# Designing a nanobody against nitrogen regulatory protein P-II 1

A helical threonine, able both to hydrogen-bond and to pack, sits at the heart of this site on nitrogen regulatory protein P-II 1 from Aeriscardovia aeriphila. Small nonpolar residues and an acidic patch flank it.

Target: MKIVTAVIKPECLDACKTALAQAGVRGMTLTSVSGFGQEVGHSEVYRGARYNSDLITRVRIDVVSADEDADTLVNVLVEAAKTGNDGDGFIWVAPLDRVVRINTGDENEAAL

Starting nanobody: EVQLVESGGGLVQAGGSLRLSCVASGITVEDSAIAWYRQPPGNERDWVATIVLDMLLYADSVKGRFTVSRDNAKNTLYLQMNSLEPEDTATYYCWDLQNRIWGQGTLVTVSS

Folding the sequences together gives this model.
């Protein structure tokens, strides 16, 4: 079992959801996150005052996956979230020892 | 019953080309997410390519050399393999991501 995690721009979320669904993903966890990275300092004007922000809003997607699906899910997310600009985000894959579906008690691949 | 049947494997010299076929039944390839995998002798299965809707996704090791296509009238997925190298020697499998079905595989041997 694997967990595939992506941190992406919010505007790419719908494309990622659509592509993941077509690859057979039935569920995912979405988390709003703030990031700091290559996109440095920008100014905003609010009520006549200038403000700077170093934090950038992103979406974290977590998908629990069987081992044989992880490569496809990584590449689906790359294609769906790629703009070619700084701050397109990151994807990582980690092993999971055990997955349990709460309502049935089904484990690992059967939980999906 | 979903079935995938691979064919078109054989012996080919380095630099040569080969086209593999994956004939599906019980599903429609046009509406399916289907991947090609390969298992080199004595090694684990490696992801090669996936077709999801209009996305064509390739492993880095085969980009520019391999092309996935489909013939909806024959319900068949193809893998066109060009510029073959000895490292491409493997048993090649289709994988249906949604139904979680493997084909039986077809052996490709690339000699130097």

All structures and effects here are computed, not measured. Numbering is sequential along each chain, rather than by antibody convention. Substitutions are always in the binder, and each mutant is built on and compared with the incumbent, the best design so far.

## A33P, V52A, L57F

Suppose A33P, V52A and L57F are introduced. What happens to binding?

Prediction: It weakens greatly. No reliable pose emerges. In CDR2, Val52 packs against target Gln22 and Ala23, and Leu57 against target Asn75, Val76 and Glu79. Shrinking one and enlarging the other may spoil the fit, as may proline in CDR1.

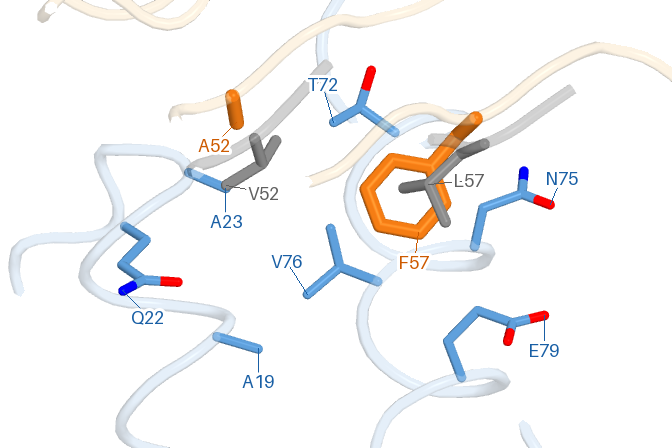
L57F and V52A near target Gln22, Ala23 and Val76, with old side chains gray, new ones orange and target residues blue. Each close-up shows one of several predicted models, with close polar atoms joined by dashes; the description keeps to bonds found in a majority of the models.

## T50H, L97F, R100G

Up, down or flat: binding after T50H, L97F and R100G?

Prediction: Far down. The complex cannot be modelled confidently. Histidine replaces Thr50, which hydrogen-bonds to target Thr72, while glycine removes CDR3 Arg100's salt bridges to target Glu68, Asp69 and Glu109. Either could mask the effect of Phe97.

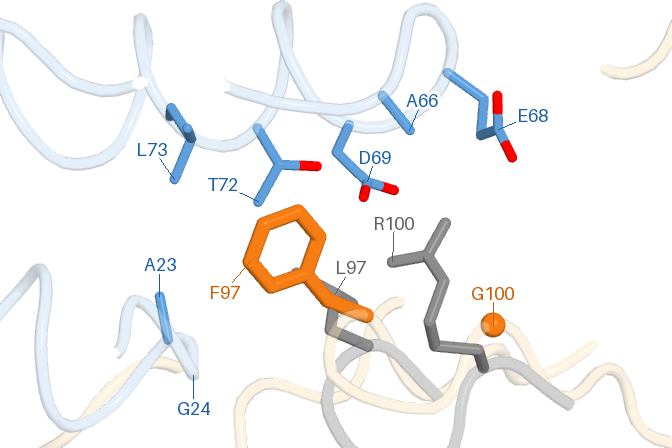
L97F and R100G near target Ala23, Glu68, Asp69 and Thr72.

## Y58H, L97E, R100N

What is the binding outcome of Y58H, L97E and R100N?

Prediction: A large reduction. The binder's placement is uncertain. Tyr58 is peripheral, but Leu97 rests on target Ala23 and Thr72. Adding an acid there while neutralizing Arg100 probably suits the nearby acidic patch poorly.

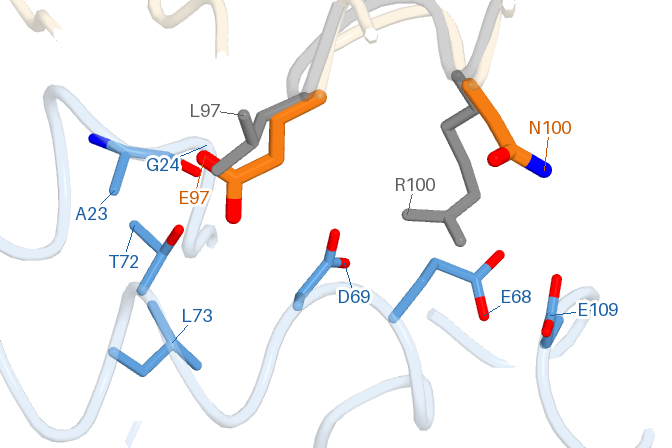
L97E and R100N overlaid on the incumbent's pose, near target Ala23, Asp69 and Glu109.

## Y58H, Q98E

Do Y58H and Q98E compromise binding?

Prediction: Yes, it weakens. Position 58 loses its glancing contact with target Asn75. Position 98 trades a hydrogen bond to the target's Gln22 backbone for a salt bridge with its Arg26. An exposed charge pair may not repay the lost bond.

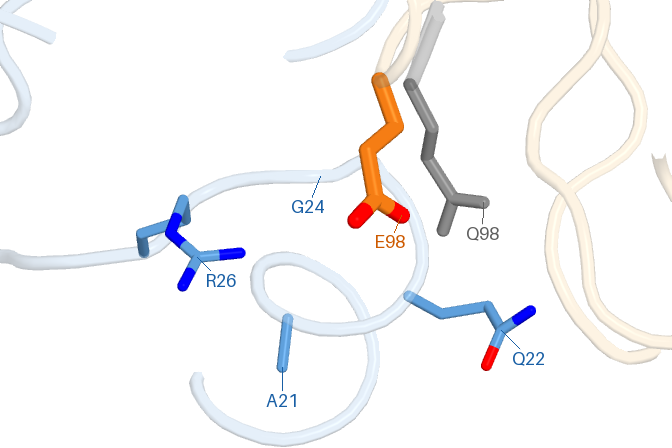
Q98E near target Gln22 and Arg26.

## L53I, L57I, R100E

Suppose the binder takes L53I, L57I and R100E. How does binding respond?

Prediction: It probably weakens sharply. No dependable pose results. The isoleucines reshape contacts with target Gln22 and Val76, but the likelier problem is Glu100, a negative charge where arginine pairs with target acids.

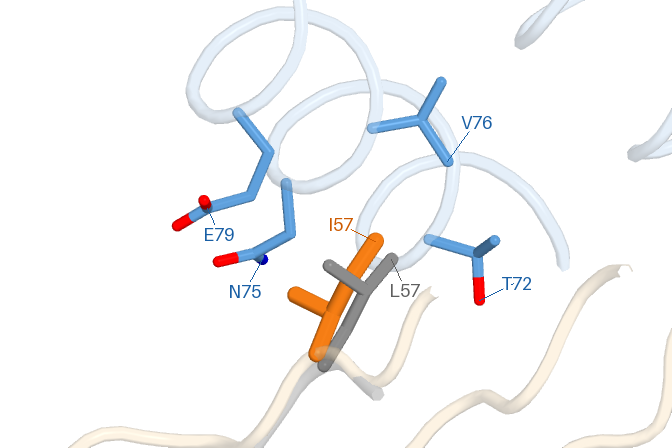
L57I overlaid on the incumbent's pose, near target Asn75, Val76 and Glu79.

## Y58L, L97I, Q98S

Does binding go up, down or stay flat with Y58L, L97I and Q98S?

Prediction: Steeply down. Without a trustworthy pose, the cause is unclear. Isoleucine branches closer to the backbone than Leu97, and serine may be too short for Gln98's bond to target Gln22.

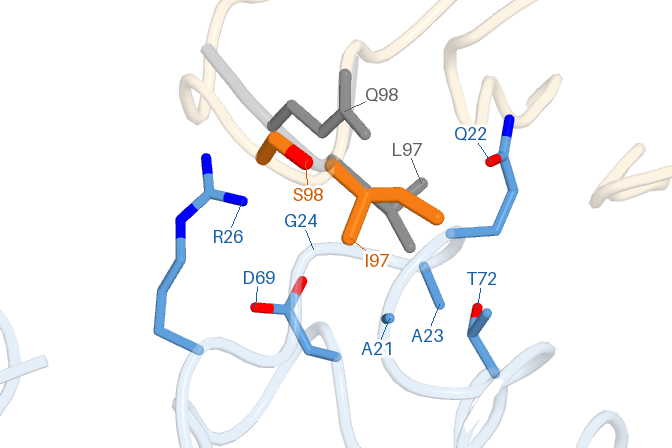
Q98S and L97I near target Gln22, Ala23 and Thr72.

## A33L, L57G

What outcome do A33L and L57G have for binding?

Prediction: A severe reduction. The binder finds no convincing position. Glycine removes Leu57's packing along the target helix at Val76, and Leu33 may crowd target Gln22 and Ala23, which alanine only brushes.

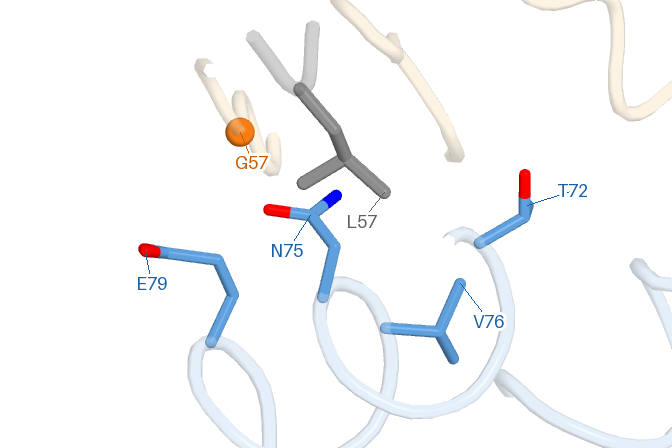
L57G near target Asn75, Val76 and Glu79.

## M55N, W95Y, R100N

Is binding compromised by M55N, W95Y and R100N?

Prediction: Yes, heavily. The pose is unresolved. Met55 covers target Ala19, Glu79 and Ala80, a job probably ill suited to short, polar asparagine. Trp95's contacts with target Glu68 and Asp69 are also at risk, and Arg100's charge is gone.

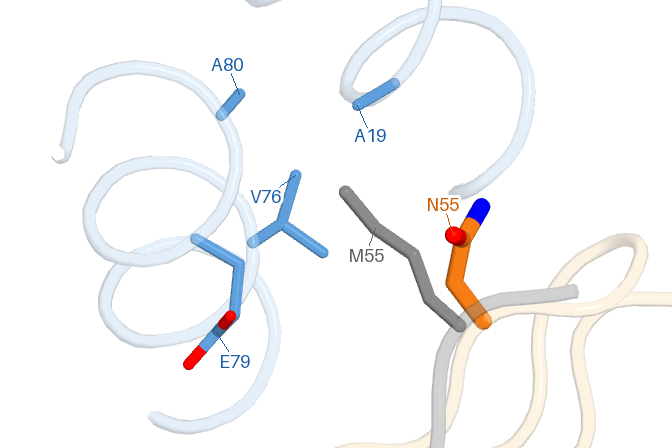
M55N overlaid on the incumbent's pose, near target Ala19, Glu79 and Ala80.

## V52T, W95R

Suppose V52T and W95R are introduced. What happens to binding?

Prediction: It likely improves. Arg95 still packs on target Glu68 and replaces tryptophan's hydrogen bond to target Asp69 with a salt bridge, plausibly a better match for this acidic patch. Thr52 keeps valine's packing, while neighboring Asp54 gains hydrogen bonding to target Gln22.

The gain comes despite losing Gln98's bond to target Gln22, Leu97's packing on target Ala23 and Arg100's bridge to target Glu68. Both substitutions enter the incumbent.

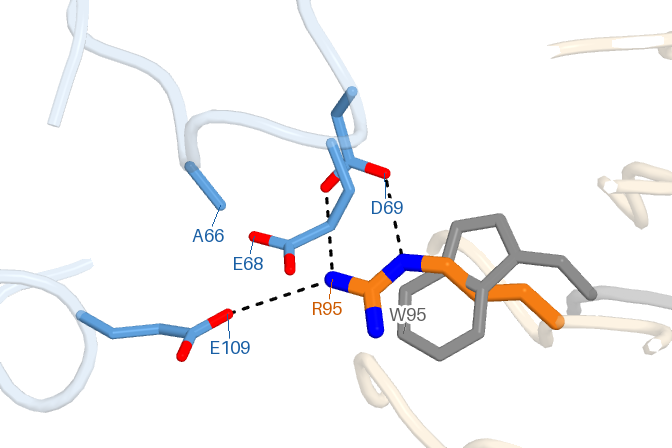
W95R near target Glu68, Asp69 and Glu109.

## A35S, L53Y

Up, down or flat: binding after A35S and L53Y?

Prediction: Down. Ser35 grazes target Thr72 and Tyr53 packs on target Gln22, much as their predecessors do. The cost may be indirect: binder Trp47 and Thr50 lose hydrogen bonds to Thr72, although binder Tyr37 gains one.

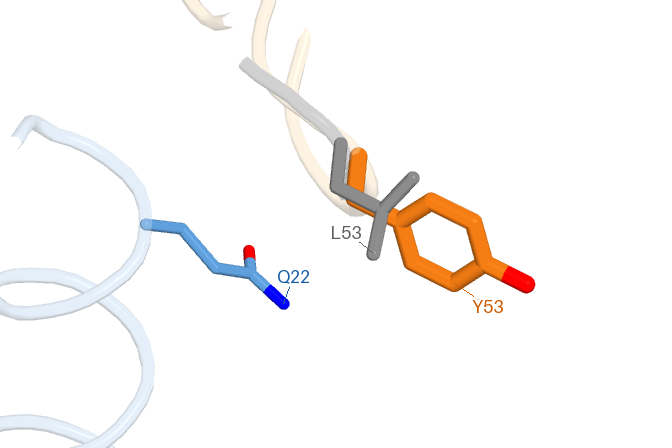
L53Y beside target Gln22.

## A33G, L97F, Q98Y

What is the binding outcome of A33G, L97F and Q98Y?

Prediction: An improvement. Where Leu97 makes only light contact, Phe97 packs against target Ala23, Gly24, Val25, Asp69, Thr72 and Leu73, apparently filling a largely nonpolar hollow. Tyr98 keeps glutamine's contact with target Gly24 and adds packing and a backbone hydrogen bond with target Arg26.

Gly33 eases off target Ala23, and binder Arg100 now lies near the like-charged Arg26. The credit cannot be divided, and all three substitutions carry forward.

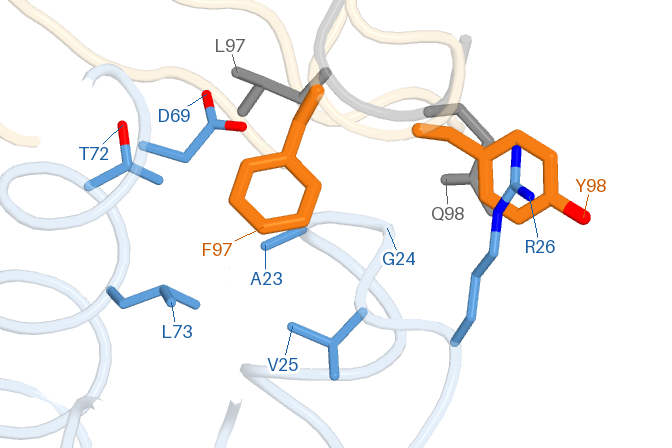
L97F and Q98Y near target Gly24, Val25, Arg26 and Leu73.

## T52V, N99Y

Do T52V and N99Y compromise binding?

Prediction: Yes, severely. Val52 adds packing on target Ala19 and Val76, and position 99 still just skims target Arg26. However, binder Asp54 loses its hydrogen bond to target Gln22, and Thr50 its bond to target Thr72. Extra packing seems not to compensate.

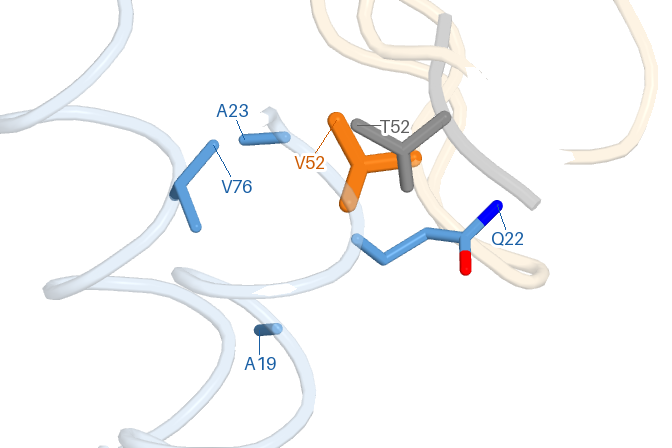
T52V near target Ala19, Gln22, Ala23 and Val76.

## F97S, Y98L, R100D

Suppose the binder takes F97S, Y98L and R100D. How does binding respond?

Prediction: It probably weakens drastically. No credible pose remains. Both rings covering the target's Gly24 loop disappear. Aspartate also replaces Arg100, which now bonds to the target's Glu109 backbone and packs on its Leu112.

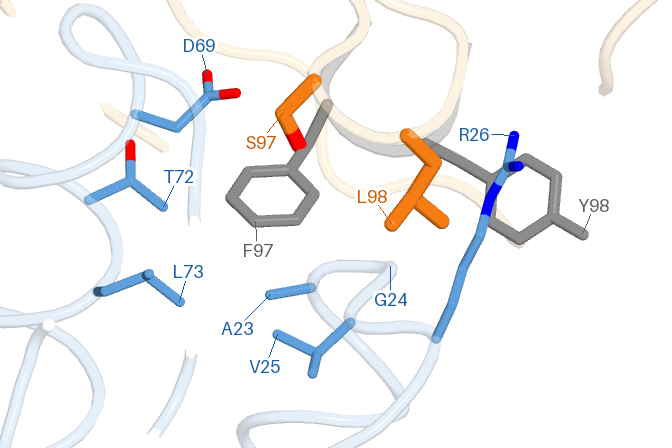
F97S and Y98L overlaid on the incumbent's pose, near target Gly24, Arg26 and Leu73.

## T50L, T52Y

Does binding go up, down or stay flat with T50L and T52Y?

Prediction: Far down. The docking is uncertain. Leucine lacks Thr50's hydroxyl for bonding to target Thr72, and tyrosine is probably too bulky for Thr52's place against target Gln22 and Ala23.

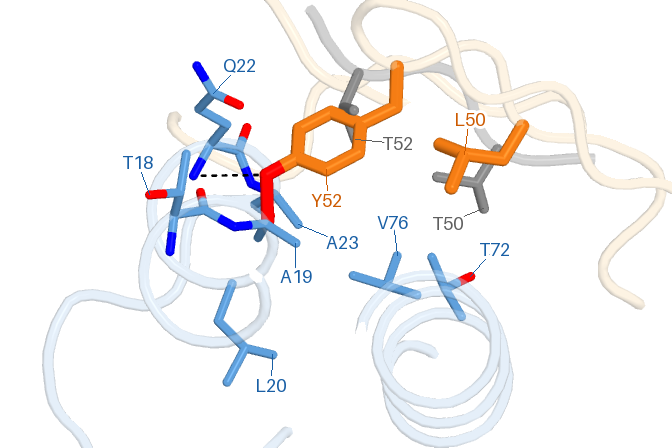
T52Y and T50L near target Gln22, Ala23 and Thr72.

## R95W, F97L

What outcome do R95W and F97L have for binding?

Prediction: A large reduction. Trp95 exchanges the salt bridge to target Asp69 for a hydrogen bond. Leu97 packs only on target Ala23 and Thr72, and binder Tyr98 stops packing on target Arg26. Charge pairing and a filled hollow may both matter.

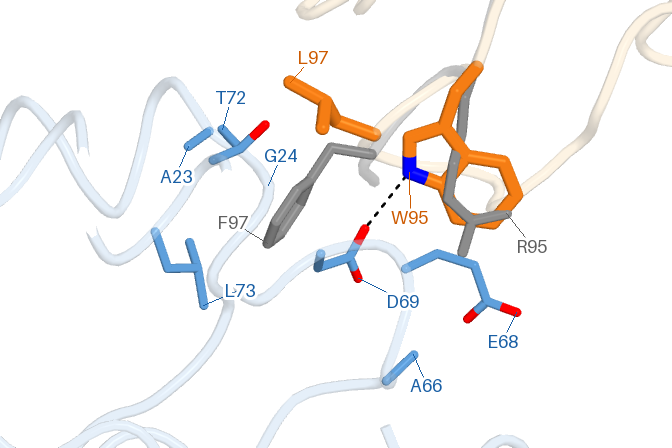
F97L and R95W near target Ala23, Asp69 and Leu73.

## T52V, F97L

Is binding compromised by T52V and F97L?

Prediction: Yes, it weakens. Leu97 retains packing only on target Ala23. Val52 again reaches target Ala19 and Val76, and binder Asp54 again lets go of target Gln22. The recurrence suggests that Thr52 helps position its neighbor.

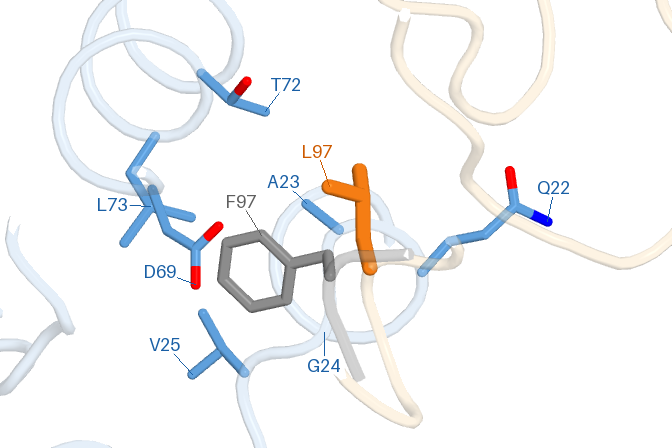
F97L near target Ala23, Val25 and Leu73.

## T50L, L53D

Suppose T50L and L53D are introduced. What happens to binding?

Prediction: It weakens greatly. Leu50 still packs on target Thr72 but cannot keep the hydrogen bond. Asp53 hardly reaches target Gln22, where leucine packs, and binder Arg100 loses its bond to target Glu109. These losses together may explain the drop.

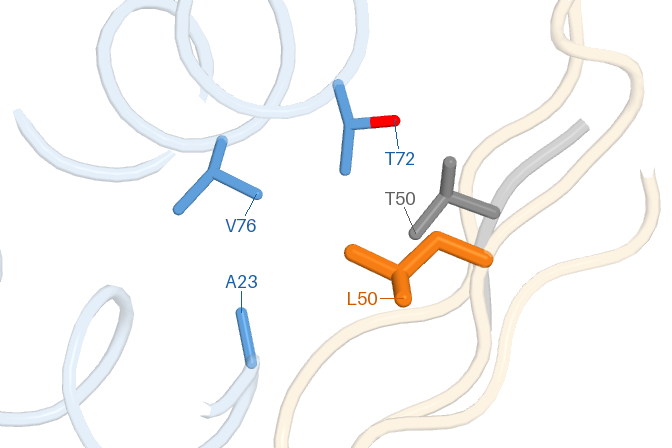
T50L near target Ala23, Thr72 and Val76.

## The final design

The best design carries A33G, V52T, W95R, L97F and Q98Y. It is predicted to bind far better than the starting nanobody, with moderate confidence in the modelled interface.

Final nanobody: EVQLVESGGGLVQAGGSLRLSCVASGITVEDSGIAWYRQPPGNERDWVATITLDMLLYADSVKGRFTVSRDNAKNTLYLQMNSLEPEDTATYYCRDFYNRIWGQGTLVTVSS

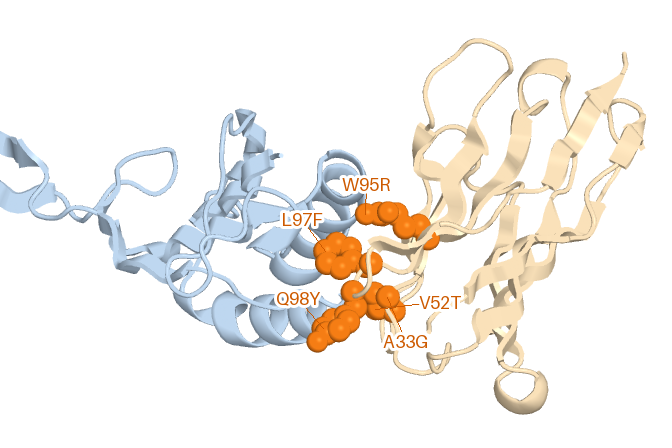
The final complex, with the target pale blue, the binder pale orange and substituted side chains as orange spheres.

## What the target wants

Every mutant combines substitutions, so preferences at single positions are inferences. In CDR3, the predictions favor a positive Arg95 against target Asp69, an aromatic Phe97 between target Ala23 and Leu73, and Tyr98 along target Gly24 and Arg26. They also favor keeping Arg100, since every mutant replacing it fares much worse.

In CDR2, they favor small hydroxyl side chains: Thr50 to bond with target Thr72, and Thr52 beside Asp54, which bonds with target Gln22. Nonpolar Leu53, Met55 and Leu57 cover the target helices, while framework Tyr37, Trp47 and Trp102 support the interface around target Glu68, Asp71 and Asn75.

The predictions argue against acids at binder positions 97 and 100, bulk at 33, 50 and 52, and smaller side chains at 55, 57 and 97.